# Reviewing a minibinder against a CheW-like domain-containing protein

A tyrosine on a loop marks this site on a CheW-like domain-containing protein from a Gammaproteobacteria bacterium. The site also takes in the proline-containing stretch that follows it, nearby strands and the C-terminus. Every structure and outcome here is predicted, and none rests on a binding measurement.

Target sequence: MNNQSENWLNPEDALSRFATPQLDAFDNDTSLHTEETQLYGFSIGHIGFLIAQNTFSEIVKNVSIYPVPNTKNWMRGLINLRGNLVPVYDLSLLLGYSKEKTRDTNLLILGKDSISVGILINRLPKHCNIAEWDIISDIPEHLSSLEAYVIKAYSSDEKIWLELNHSEYFKSIKEQIAL

Starting binder, 65 residues: NIEEARKEIKEFIKDYKKEAEKVYKELKKDGLTPEEIRAIMSFRYEIFKKALKKLIEKLKKKLKQ

The binder presents two helices joined by a loop. Its L27, D30, L32 and I40 gather around target Y66, while F43, R44 and I47 cover target V68. Each variant is made from, and compared with, the reference: the best design so far.

## 1. F12L and E36N

With F12L in helix 1 and E36N in helix 2, predicted affinity is lower. Binder F12 grazes target N70, and binder E36 hydrogen-bonds to target N80. The variant has no reliable pose, and the two effects cannot be separated. The starting design remains the reference.

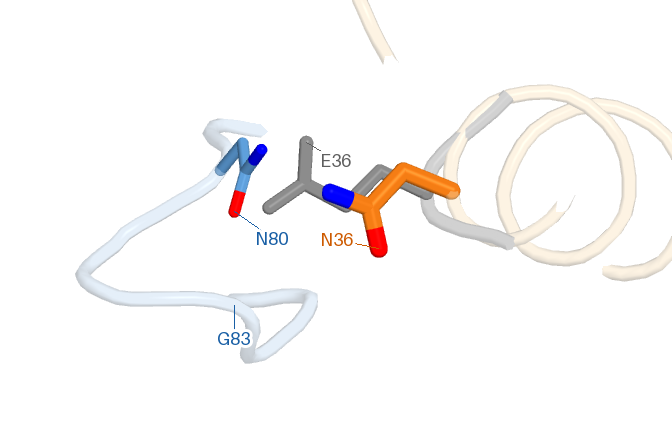
E36N beside target N80 and G83, with the old side chain gray, the new one orange and target residues blue. Here and below, any dashes link polar atoms that lie close in one sampled model; some don't hold up in repeat predictions, and the text doesn't count them.

## 2. L32F

L32F, in the binder's loop, is predicted to weaken binding. The leucine rests against target Y66. An aromatic ring may be too bulky here, though the variant cannot be placed confidently enough to tell.

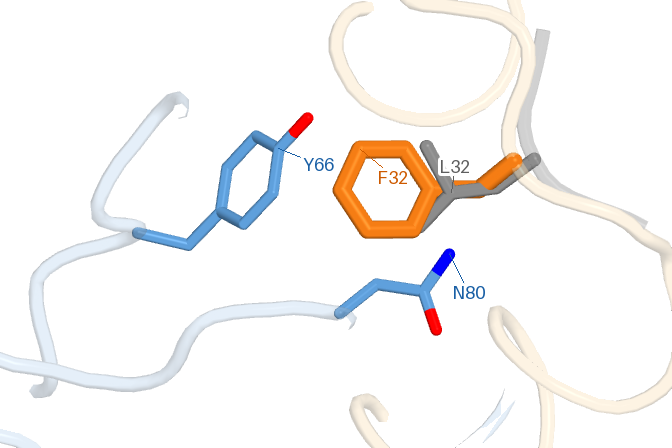
L32F overlaid on the reference pose, with target Y66 and N80.

## 3. K54R

The helix 2 mutation K54R ranks lower. The lysine lies against target L179 and hydrogen-bonds to its backbone. Arginine keeps the charge, so its broader tip may be the difficulty, but no dependable pose confirms this.

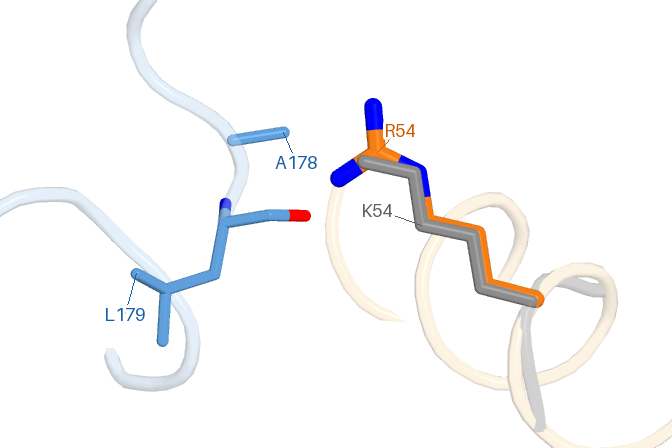
K54R overlaid on the reference pose, with target A178 and L179.

## 4. V23T

V23T, in helix 1, is predicted to bind far better and becomes the reference. Neither side chain touches the target steadily, although binder E26 now packs against target Y66. Threonine resembles valine with a hydroxyl replacing one methyl, which might adjust how the helix sits. Direct contacts do not explain so large a gain.

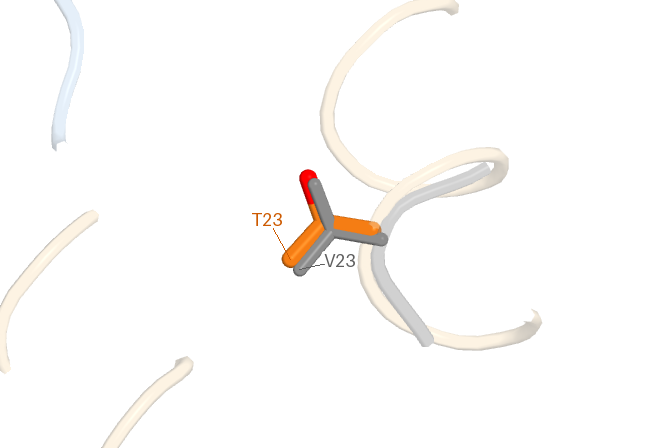
V23T, with no target residue close enough to draw.

## 5. R44L

Predicted affinity is higher with R44L in helix 2, and the mutation is carried forward. Leucine gives up arginine's hydrogen bond to the backbone of target P67 but still packs against V68 and P69. These nonpolar neighbours plausibly prefer a hydrocarbon to a charge that is costly to bury. Elsewhere, binder D30 gains a hydrogen bond to target S64, and binder I40 loses contact with target L78.

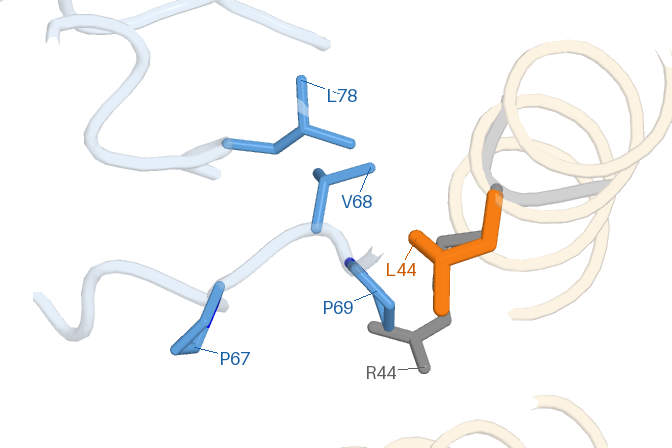
R44L with target P67, V68, P69 and L78.

## 6. L27A and F43Y

Together, L27A in helix 1 and F43Y in helix 2 are predicted to strengthen binding, and both enter the reference. Alanine still contacts target Y66, and tyrosine keeps phenylalanine's packing against target V68, M75, L78 and L85. Binder Y16 now reaches target P69 and binder T23 reaches Y66, while binder D30 stops packing against that ring. A smaller residue at 27 may let helix 1 settle closer, but neither mutation is tested alone.

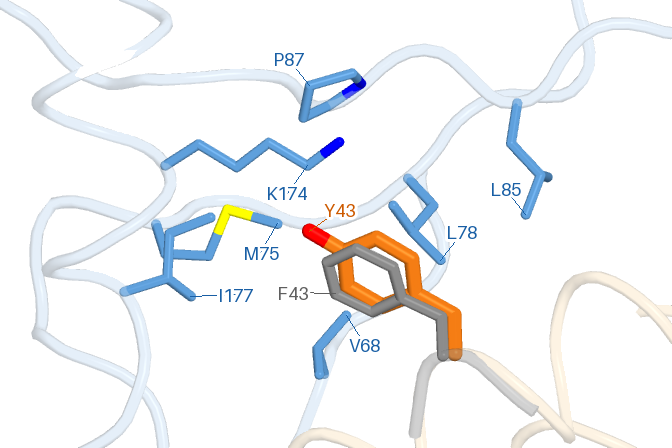
F43Y among target residues including V68, M75, L78 and L85.

## 7. K18R

K18R, in helix 1, leaves predicted affinity about the same and is not kept. Neither residue makes lasting contact with the target, which fits a neutral exchange of positive side chains.

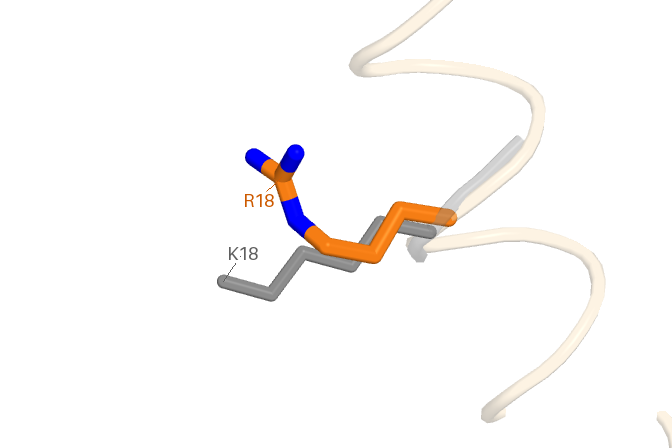
K18R, with no target residue near enough to show.

## 8. I47K

The I47K variant is predicted to bind worse. From helix 2, isoleucine packs against target V68, I177 and A178; lysine loses A178. Binder Y43 also parts from target M75, binder A51 from target N70, and binder K54 loses its hydrogen bond to the A178 backbone. A charge on this nonpolar patch probably unsettles the helix's fit.

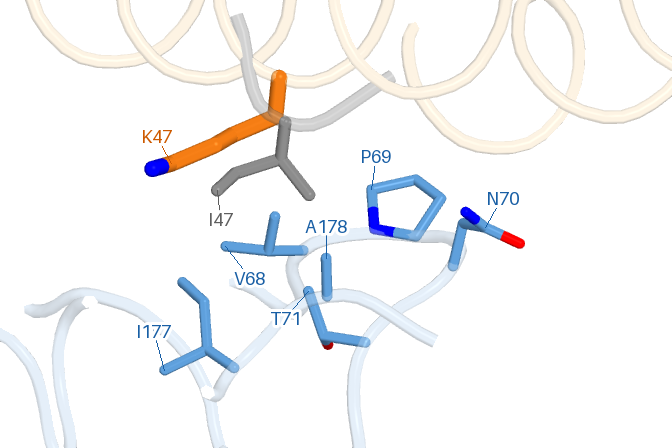
I47K with target residues including V68, I177 and A178.

## 9. D30S and I47R

Combining D30S in helix 1 with I47R in helix 2 ranks far lower, and no trustworthy pose emerges. In the reference, binder D30 hydrogen-bonds to target S64 and Y66. Serine may be too short to do so, while arginine again brings charge to a nonpolar patch. Either or both could be responsible.

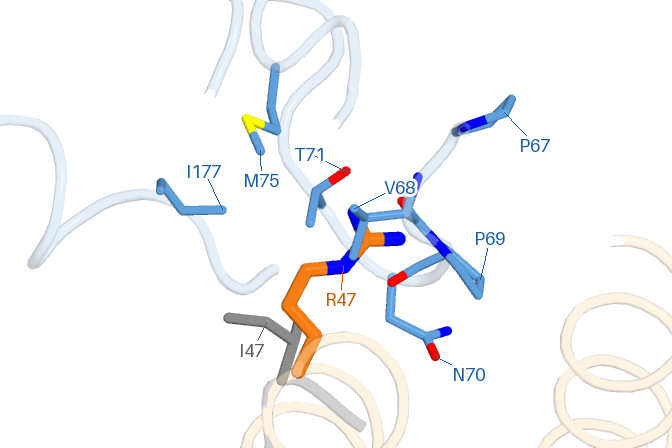
I47R overlaid on the reference pose, with target residues including V68, N70 and I177.

## 10. L32I

Predicted affinity is far lower with the loop mutation L32I. Leucine packs against target Y66, whereas isoleucine only brushes Y66 and N80. Helix 1 contacts also shift, including a new hydrogen bond from binder T23 to the backbone of target P67. Taken with L32F, this suggests that leucine's shape matters, beyond its hydrophobicity.

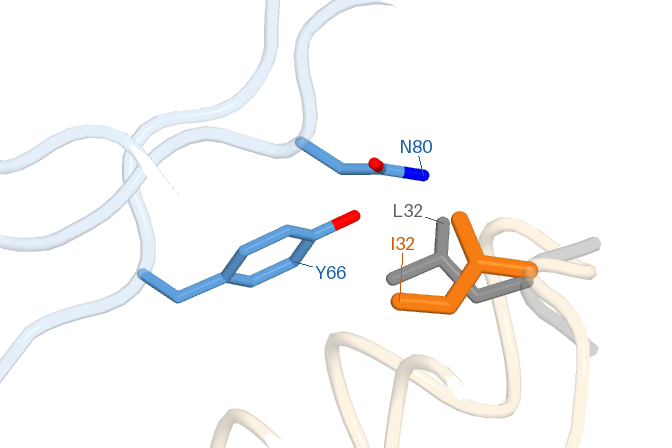
L32I with target Y66 and N80.

## 11. K50D

K50D, in helix 2, ranks about level with the reference, which stays in place. Both side chains contact target A178. Binder Y16 loses target P69 and binder K54 loses its hydrogen bond to A178, so these contacts, like the charge at 50, appear to matter little.

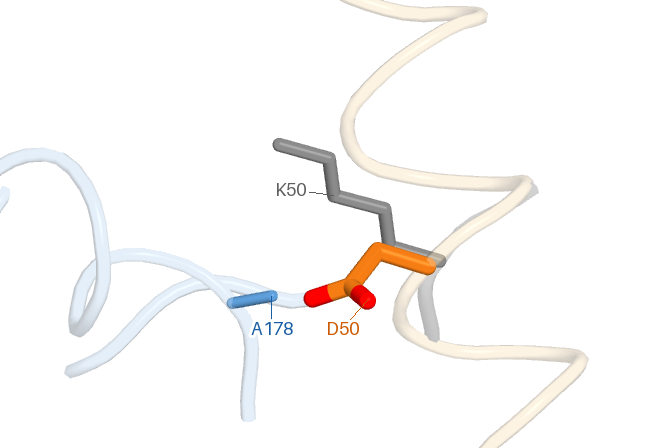
K50D beside target A178.

## 12. F48R

F48R, also in helix 2, is predicted to weaken binding greatly. Phenylalanine only skims target N70 and arginine makes no steady contact, so the interface offers little explanation. The ring may instead support the binder's own hydrophobic core.

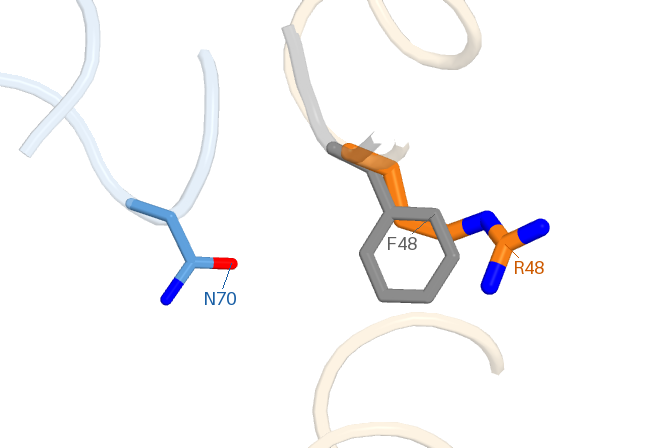
F48R near target N70.

## 13. I40M

With I40M in helix 2, predicted binding is essentially unchanged, and the reference keeps isoleucine. Both residues pack against target Y66 and L85, and binder D30 regains its packing against Y66. The position seems to tolerate some variety in nonpolar shape.

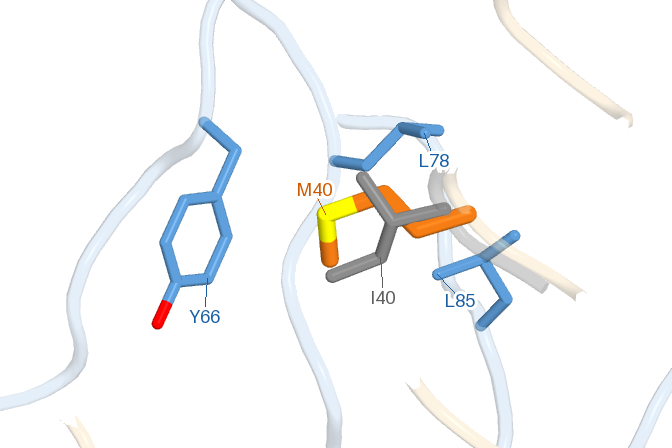
I40M with target Y66, L78 and L85.

## 14. T23M

The helix 1 variant T23M is predicted to bind far worse. Methionine keeps threonine's contact with target Y66 and adds P67. Among other shifts, binder E26 leaves Y66, and binder Y16 replaces F12 against target N70. The longer side chain may displace helix 1; an added contact need not mean a better fit.

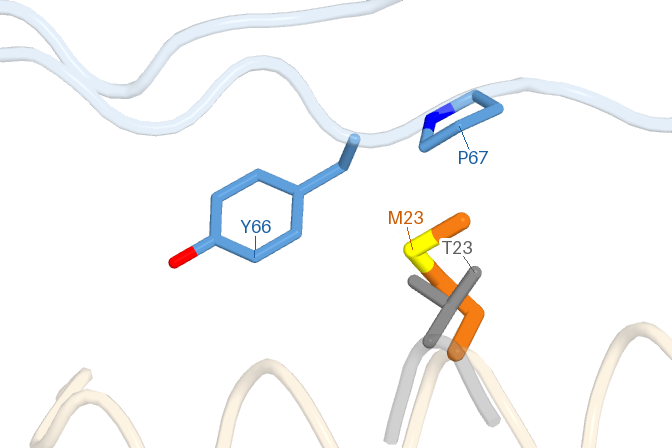
T23M with target Y66 and P67.

## 15. E36D and A39Y

E36D and A39Y, both in helix 2, give a much lower predicted affinity. Aspartate keeps the hydrogen bond to target N80 but loses glutamate's packing there. Tyrosine, like alanine, hardly reaches target L85. Helix 1 contacts rearrange, and binder K54 loses its bond to target A178. Shorter reach at 36, added bulk at 39, or both may disturb the fit.

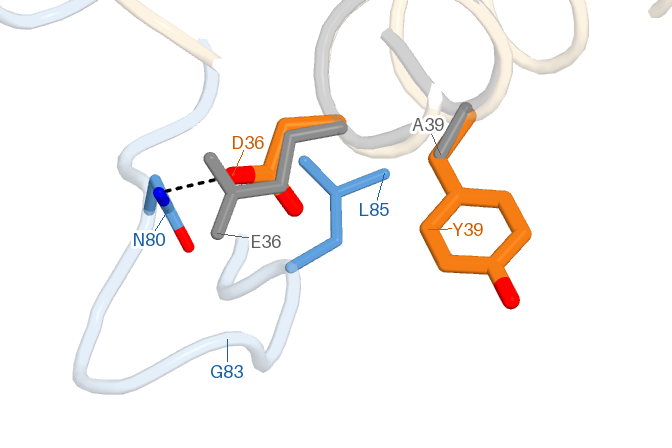
E36D and A39Y with target N80, G83 and L85.

## 16. Y43R and L44Y

The helix 2 pair Y43R and L44Y ranks far lower, with no reliable pose. The reference residues together cover target V68, P69, M75, L78 and L85. Arginine probably suits this hydrophobic surface poorly, and tyrosine may crowd position 44, but their shares are unknown.

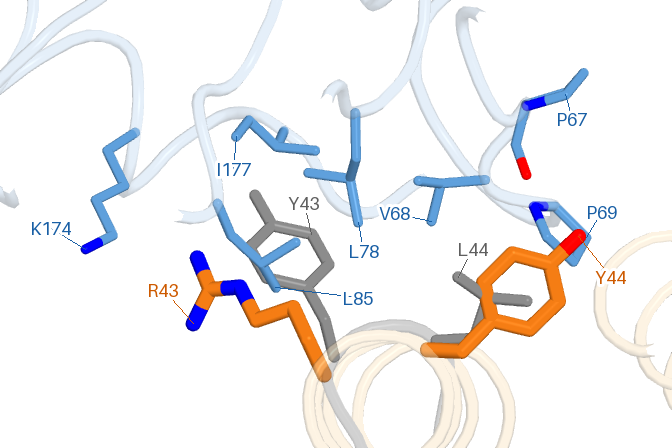
Y43R and L44Y overlaid on the reference pose, with target residues including V68, P69, L78 and L85.

## The final design

The best design is variant 6, carrying V23T, L27A, F43Y and R44L. It ranks far higher than the start, and its interface is predicted with confidence.

Final sequence: NIEEARKEIKEFIKDYKKEAEKTYKEAKKDGLTPEEIRAIMSYLYEIFKKALKKLIEKLKKKLKQ

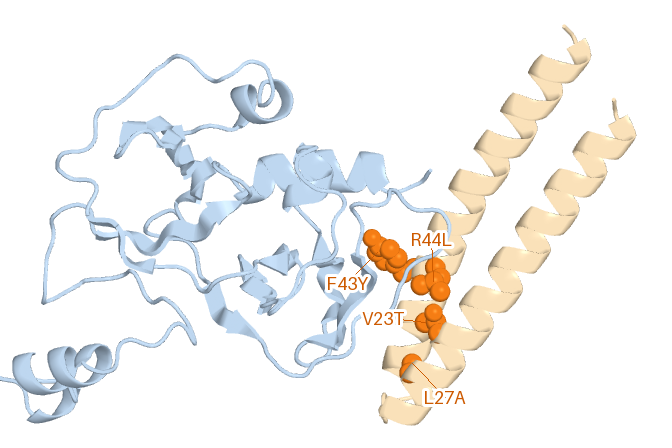
The final complex, with the target pale blue, the binder pale orange and side chains that differ from the start as orange spheres.

## What this target wants

Around target Y66, the predictions favor a closely fitted set of binder side chains: threonine at 23 over valine or methionine, leucine at 32 over isoleucine or phenylalanine, and isoleucine or methionine at 40. Over the hydrophobic surface around target V68, they favor an aromatic ring at binder position 43, leucine at 44 and isoleucine at 47. Binder A27 and Y43 are supported only as a pair.

Binder D30 and E36 supply hydrogen bonds, the former to target S64 and Y66, the latter to N80. Both seem worth keeping, though neither is mutated alone. Binder positions 18 and 50 tolerate the changes tried. The predictions argue against positive charge at 47, against arginine at 44, 48, 54 and possibly 43, and against assuming that one hydrophobic side chain can stand in for another beside target Y66.